Designing a minibinder for a helix-turn-helix protein

The surface the binder covers is mostly helical, with charged and polar side chains surrounding a few nonpolar ones. It belongs to a helix-turn-helix protein from Lentisphaerota, and the sequence here may be just one domain of it.

Target sequence: MKTDKELKIEVKQFATNIDRLAAEQKAARKARLEAPENAEAVERIQSAMEIAEQLYKARKEANITQKELAERLNTSQAAIARMERGRLNLTIQTVIRYAAACGKKVAIL

Starting binder, 77 residues: SEEEEERVFELAAEVAGEQGVQSPRIFDFGYELALQLAELSGEEDAESFLRAFFSELRGHDDDDEEFQRAARELFFQ

Backbone model:
């Protein structure tokens, strides 16, 4: 039968292995996102997420809820939530309508 | 593909169930980001992301600025 000391050593070794596996998975994912063959796709995702962040900020600055914005745009609250999560298929027309409903304009600077 | 979408959904549901995710909004957020990762770099990366995402963010309000920032950071870590 294992002593309390032996059990604590085994638990510590197990936790160390879990931490190492998690770090390896994180590093592997980062390496794949940084791979040259993925650069264009990653850039598109990053840009979509940056646009989504600006939409979110515009709504919060207007002090309205997703539901209120959905009503202004004659769409669902779920559709607003998807726009704010960084979906890739967001059209420029949709971005402009969203921004206008929040009292904002879209500009390239 | 539709088949990949179903596999990633089942994976998200499994991880969410293991971690006690109760919010449909948090689930949808994690699933949609995981699907983008699965399409880009594979389902192993989607699983790795989902475990981190639900573990760190499952108790948060997705209409919170700190949540929004953390979710994006987790995607690219």
């Amino acid at each position: 039968m294992k002593t309390d000391k032996e059990l604590k050593i085994e638990v510590k070794q197990f936790a160390t292995n879990i931490d190492r596996l998690a770090a390896e998975q994180k590093a592997a994912r980062k390496a794949r996102l940084e791979a040259p063959e993925n650069a264009e796709a990653v850039e598109r995702i990053q840009s979509a997420m940056e646009i989504a962040e600006q939409l979110y900020k515009a709504r919060k600055e207007a002090n309205i809820t997703q539901k209120e914005l959905a009503e202004r745009l004659n769409t669902s609250q779920a559709a607003i939530a998807r726009m704010e999560r960084g979906r890739l298929n967001l059209t420029i027309q949709t971005v402009i309508r969203y921004a206008a409903a929040c009292g904002k304009k879209v500009a390239i600077l | 593909s539709e088949e990949e979408e179903e596999r990633v959904f089942e994976l998200a549901a499994e991880v969410a169930g293991e971690q006690g995710v109760q919010s449909p909004r948090i689930f949808d957020f994690g699933y949609e980001l995981a699907l983008q990762l699965a399409e880009l770099s594979g389902e192993e990366d989607a699983e790795s992301f989902l475990r981190a995402f639900f573990s760190e963010l499952r108790g948060h309000d997705d209409d919170d600025e700190e949540f929004q920032r953390a979710a994006r950071e987790l995607f690219f870590q």

All structures and changes in binding described here come from computation, not experiment. Each trial alters the working design, meaning the best so far, and is compared with it. Changes are always in the binder.

Q: The first trial makes E32S in the binder's second helix and F76Y in its fourth. What happens?

A: The pair is predicted to impair binding severely, and the model cannot place the variant reliably. Binder E32 lay against target R82 and formed a salt bridge with R85, while binder F76 covered target V42, I45, Q46 and M49. Serine gives up the charge and tyrosine brings a hydroxyl to a largely nonpolar patch. Either could be responsible.

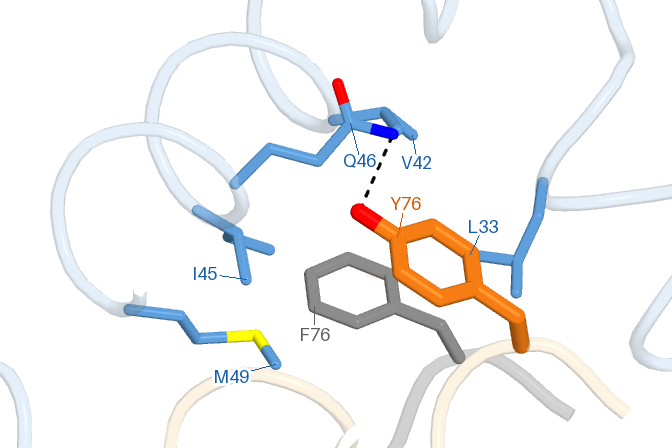
F76Y near target V42, I45, Q46 and M49, with the old side chain gray, the new one orange and target residues blue. Only one of the repeated predictions is pictured each time, with dashes for its possible hydrogen bonds; the text goes by what most predictions agree on, which may be fewer bonds.

Q: What about F75W with F76R, side by side in the fourth helix?

A: This variant is expected to be a much weaker binder, with no dependable bound arrangement. Both phenylalanines rested on target I45 and M49. Tryptophan needs more room and arginine brings charge to that greasy surface, but their effects cannot be separated.

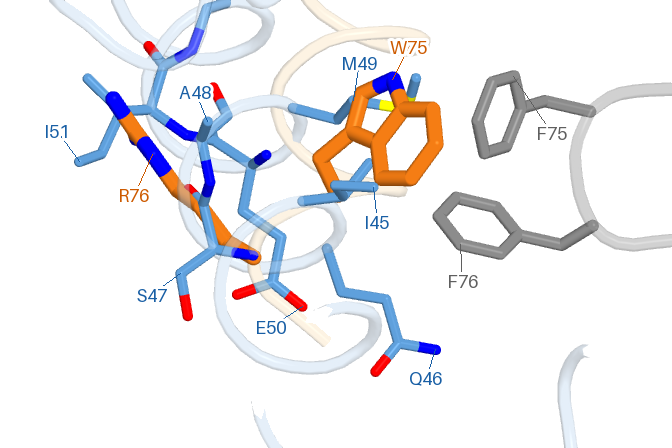
F75W and F76R, laid onto the earlier design's pose, near target I45, Q46 and M49.

Q: How does D45V, in the third helix, fare?

A: It is predicted to be strongly deleterious, leaving the binder's position uncertain. Binder D45 lay against target R29 and made a salt bridge with target R32. Valine offers these arginines no negative charge, which probably explains the loss.

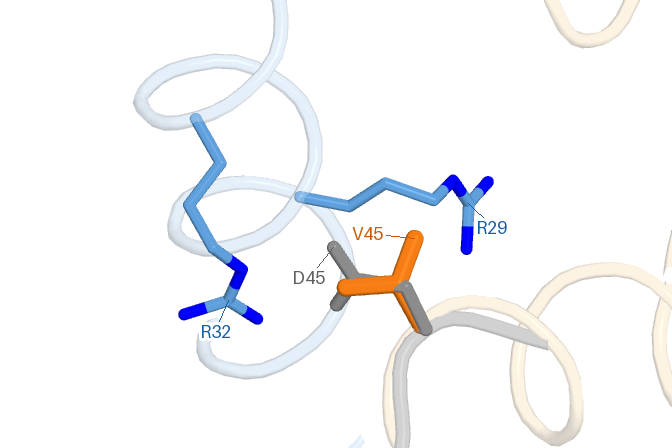
D45V, laid onto the earlier design's pose, with target R29 and R32.

Q: Suppose we make Q68F and L74V, both in the fourth helix?

A: Together they are predicted to improve binding. Binder Q68 touched target Y56, whereas phenylalanine spreads across target A52, E53 and Y56. Binder position 74 only grazes target R29 before and after. Elsewhere, binder D28 gains a salt bridge to target R85, and binder R25 loses its hydrogen bond to target Q66. The ring's broader coverage is a plausible cause, though it is not tested alone. Both changes enter the working design.

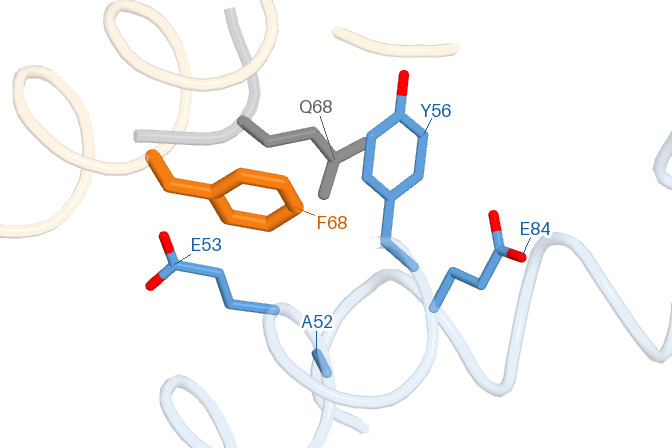
Q68F with target A52, E53, Y56 and E84.

Q: What follows from R72T and F76E in the same helix?

A: We expect a far weaker binder. Binder R72 lay along target M49 and paired with E53, but threonine hardly reaches M49 and loses the salt bridge. Glutamate at binder position 76 makes a hydrogen bond to target Q46, yet gives up the ring's contact with V42 and M49. The new bond seems poor compensation for these losses.

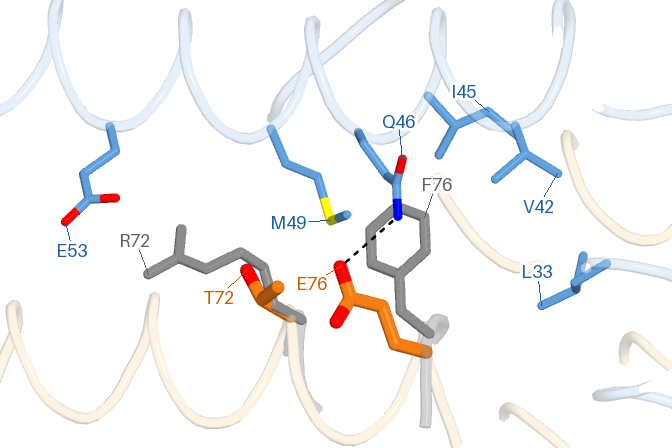
R72T and F76E with target V42, Q46, M49 and E53.

Q: How do F68K and F75Y work together?

A: They are predicted to impair binding greatly, and no trustworthy complex emerges. Binder F68 covered target A52, E53 and Y56, and binder F75 nestled against target L33 and I45. Both sites become more polar, but without a reliable structure we cannot say which matters more.

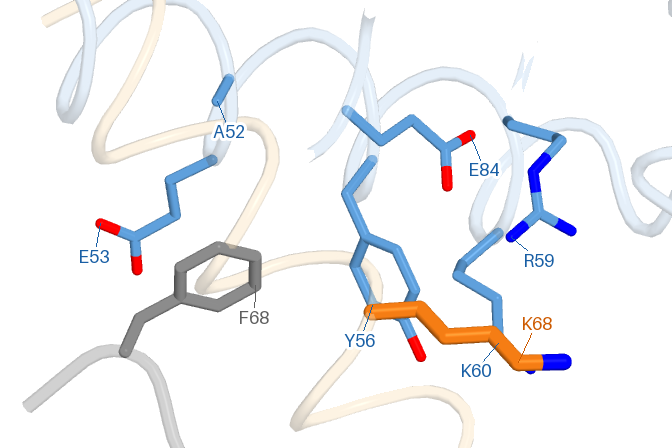
F68K, laid onto the earlier design's pose, near target A52, E53 and Y56.

Q: What if we combine D28N, in the second helix, with D45E?

A: The combination is predicted to be highly deleterious. Asparagine at binder position 28 trades a salt bridge with target R85 for a hydrogen bond. Glutamate at binder position 45 keeps the bridge to target R32 but no longer lies snugly against target R29 and R32, and binder S48 shifts its hydrogen bond from target R29 to Q25. Side-chain length may matter here as well as charge.

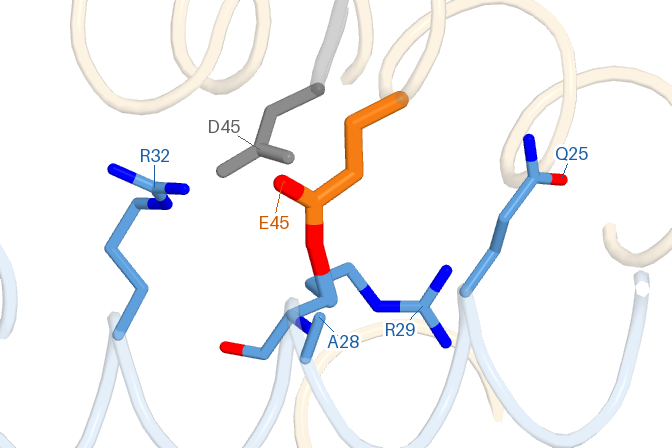
D45E with target Q25, A28, R29 and R32.

Q: What does F75Y do by itself?

A: It is predicted to impair binding. Tyrosine touches target L33 and I45 just as phenylalanine did, so the contacts offer little explanation. Its hydroxyl may be costly to shield from water among nonpolar neighbours.

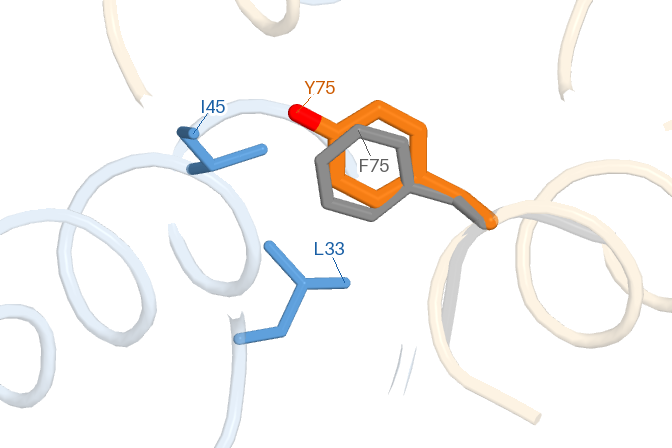
F75Y with target L33 and I45.

Q: And F49W, in the third helix, with Q77K at the binder's end?

A: A much weaker binder is expected, one the model cannot seat with confidence. Binder F49 leaned on target R29, and binder Q77 just brushed target K26 and K30. The larger ring might not fit, or the new lysine might be repelled by the target's lysines.

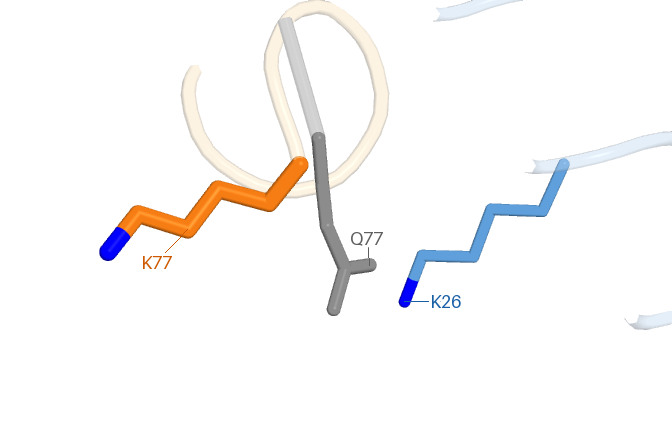
Q77K with target K26.

Q: Where does D28A leave us?

A: It is predicted to be about neutral, and the working design stays as it is. Alanine still touches target R85 but cannot form the aspartate's salt bridge. That bridge therefore seems dispensable, which points suspicion toward D45E in the earlier pair without proving it.

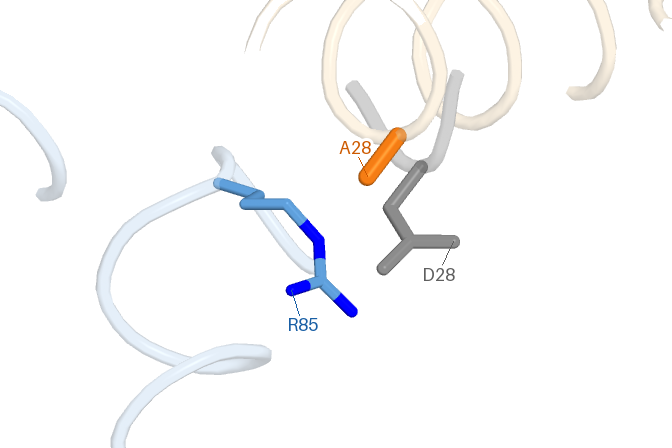
D28A with target R85.

Q: What comes of F29W, in the second helix, together with Q77N?

A: This pair is predicted to be beneficial. Binder F29 touched target R85, while tryptophan also reaches target M49, A52 and G86 and makes a hydrogen bond to the backbone of E84. Binder position 77 still only skims target K26 and K30, and binder Q36 gains a hydrogen bond to target R44. Tryptophan's larger ring and its NH group offer a likely explanation, though Q77N may contribute. Both are carried forward.

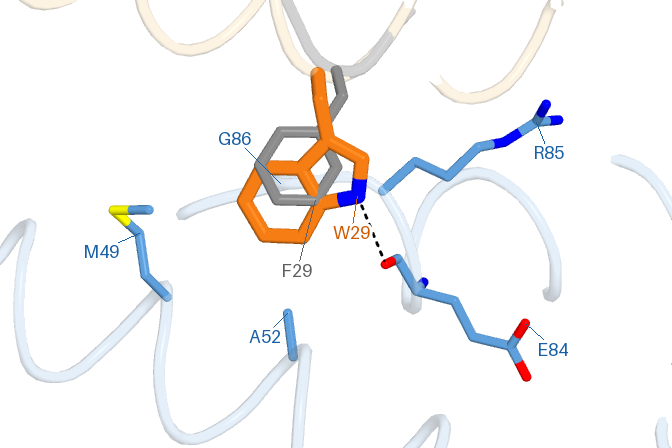
F29W with target M49, A52, E84, R85 and G86.

Q: Now consider W29T with Q36L, both in the second helix. What is the effect?

A: These changes are predicted to impair binding sharply. Threonine holds no lasting contact with the target, so everything the tryptophan supplied is gone. Leucine still meets target I45 and L88 but cannot make glutamine's hydrogen bond to R44. Both losses could count.

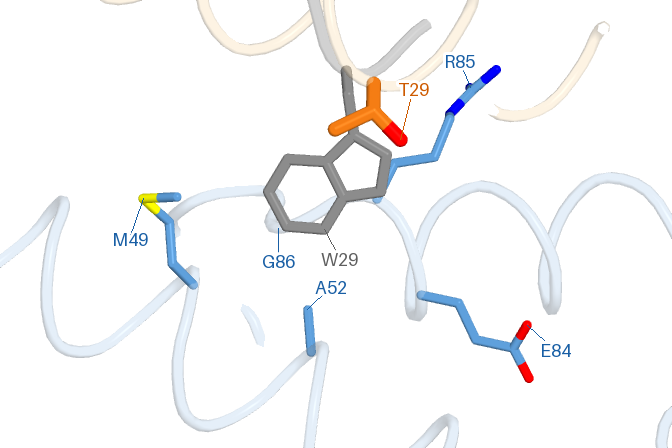
W29T with target M49, A52, E84, R85 and G86.

Q: How does A71R, in the fourth helix, turn out?

A: The variant is expected to be a far weaker binder. Alanine scarcely met target M49, whereas arginine lies against it and makes a hydrogen bond to the backbone of target R85. However, binder W29 loses target M49, A52 and its bond to E84. The long side chain appears to compete with the tryptophan for space, so a new contact can cost more than it brings.

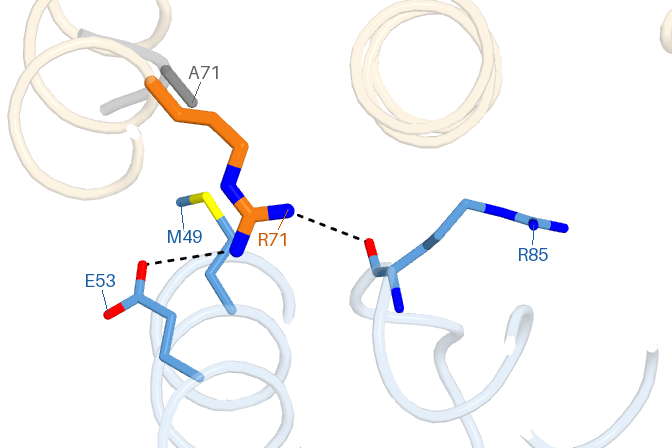
A71R with target M49, E53 and R85.

Q: What about F68Y with N77Q?

A: The prediction is that they impair binding. Tyrosine lies on target E53 and Y56 as phenylalanine did, and glutamine, like asparagine, is barely within reach of target K26 and K30. The contacts do not explain the difference.

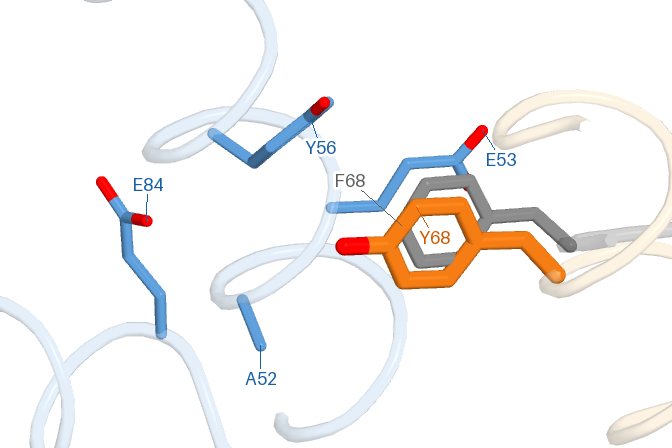
F68Y with target A52, E53, Y56 and E84.

Q: What happens with R25A and W29V in the second helix?

A: They are predicted to be very deleterious. Binder R25 had only glancing contact with target Y56 and R85, and alanine just grazes R85. Valine retains target R85 but loses the tryptophan's contacts with M49, A52, E84 and G86. As with threonine, a small residue may leave this site underfilled, though neither is tested alone.

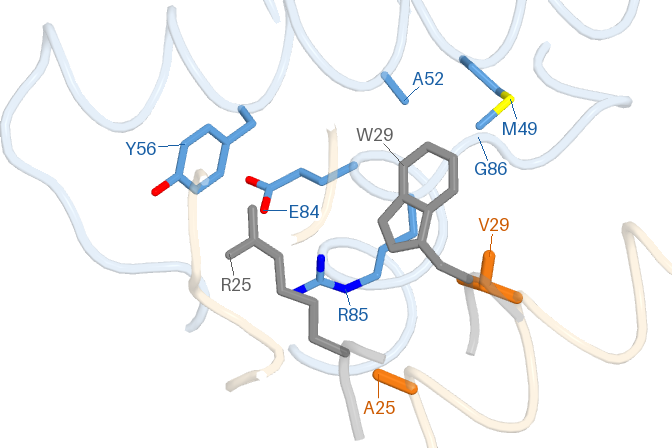
R25A and W29V with target M49, A52, Y56, E84, R85 and G86.

Q: How does Q36M fare alone?

A: We expect a weaker binder. Methionine keeps glutamine's contact with target I45 and L88 but drops the hydrogen bond to R44, and binder W29 and E32 both lose target G86. Like leucine, it lacks the polar tip that this position seems to favor.

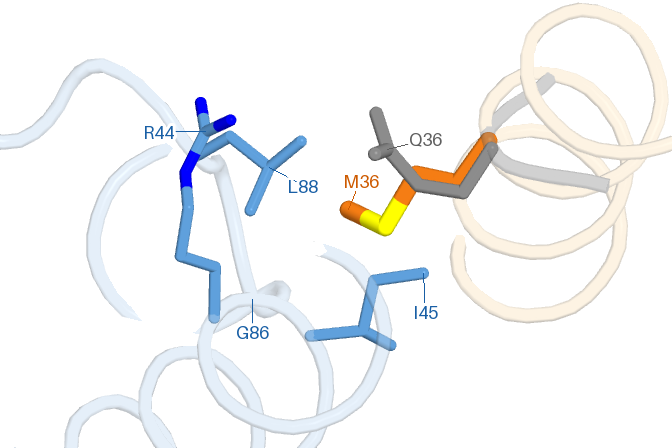
Q36M with target R44, I45, G86 and L88.

Q: What is the effect of F68L?

A: It is predicted to impair binding substantially. Leucine still touches target E53 but loses Y56, and binder Q36 loses its bond to target R44. Being nonpolar is apparently not enough at binder position 68, where reach and shape seem to matter.

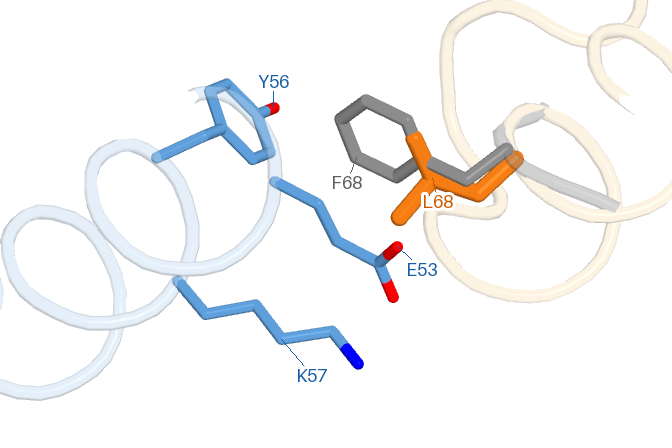
F68L with target E53, Y56 and K57.

Q: What is the effect of F68R?

A: It is predicted to improve binding. Arginine keeps the ring's contacts with target E53 and Y56, adds a salt bridge to E53, and makes hydrogen bonds to the backbone of target A52 and E84. Its flat, charged tip probably lets it cover the surface and bond to it at once. Binder E32 regains a salt bridge to target R85 as binder D28 loses its own, binder R25 bonds to target Q66 again, and binder W29 leaves target M49. R68 joins the working design.

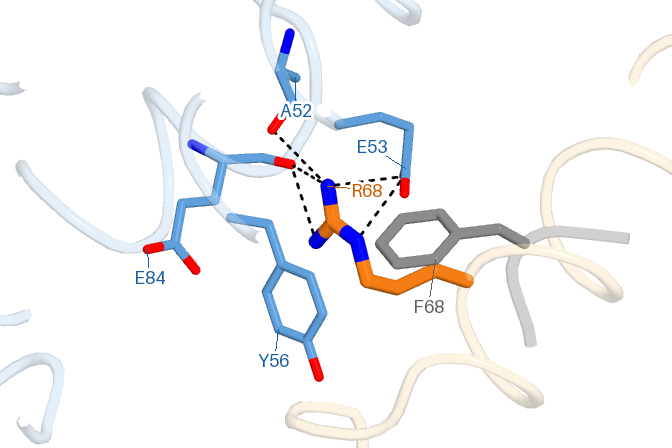
F68R with target A52, E53, Y56 and E84.

Q: And S48A, in the third helix, with R68K?

A: The result is expected to be a much weaker binder. Alanine touches target Q25 but loses serine's hydrogen bond to target R29. Lysine stays on target Y56 without arginine's salt bridge to E53 or its backbone bonds. Positive charge alone may not suffice, although S48A could share the blame.

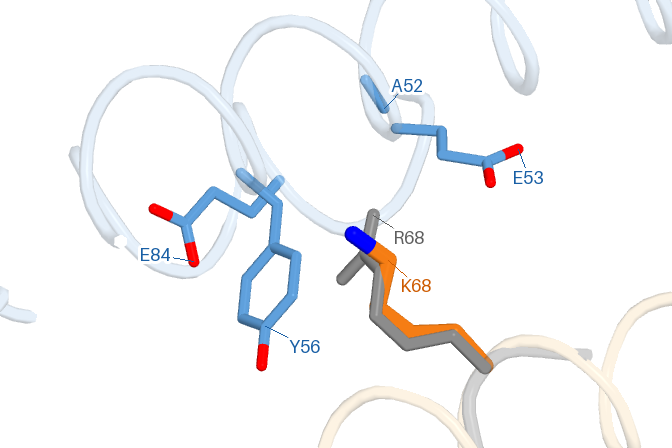
R68K with target A52, E53, Y56 and E84.

The best design overall is the one produced by F68R. It differs from the start by F29W, Q68R, L74V and Q77N, and is expected to be a much stronger binder, with a confidently modelled interface.

Final binder: SEEEEERVFELAAEVAGEQGVQSPRIFDWGYELALQLAELSGEEDAESFLRAFFSELRGHDDDDEEFRRAAREVFFN

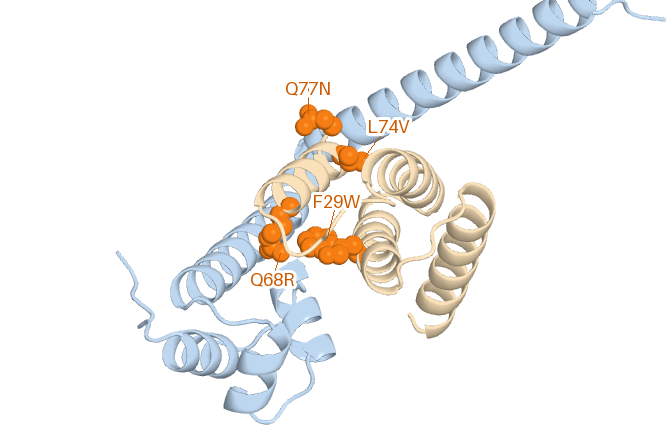
The whole final complex, with the target pale blue, the binder pale orange and side chains that differ from the start as orange spheres.

What, then, does this target want? The predictions favor arginine at binder position 68, lying across target E53 and Y56 and bonding to the nearby backbone. They favor a large aromatic at binder position 29, beside target R85, although tryptophan arrived with another change and its wider contacts do not persist in the final model. On the nonpolar patch around target I45 and M49, they favor keeping phenylalanines at binder positions 75 and 76.

Among the polar contacts, the predictions favor aspartate at binder position 45, facing target R29 and R32, and glutamine at binder position 36. Binder E32 against target R82 and R85, binder S48 and F49 against target R29, and binder R72 against target E53 also look worth keeping, though each was changed only in a pair. The charge on binder D28 appears optional.

The predictions argue against a hydroxyl on the ring at binder position 75, valine at 45, methionine at 36, leucine at 68 and a long side chain such as arginine at 71. Less certainly, they discourage charge at binder position 76, small residues at 29, and similar-looking substitutes such as glutamate at 45 or lysine at 68.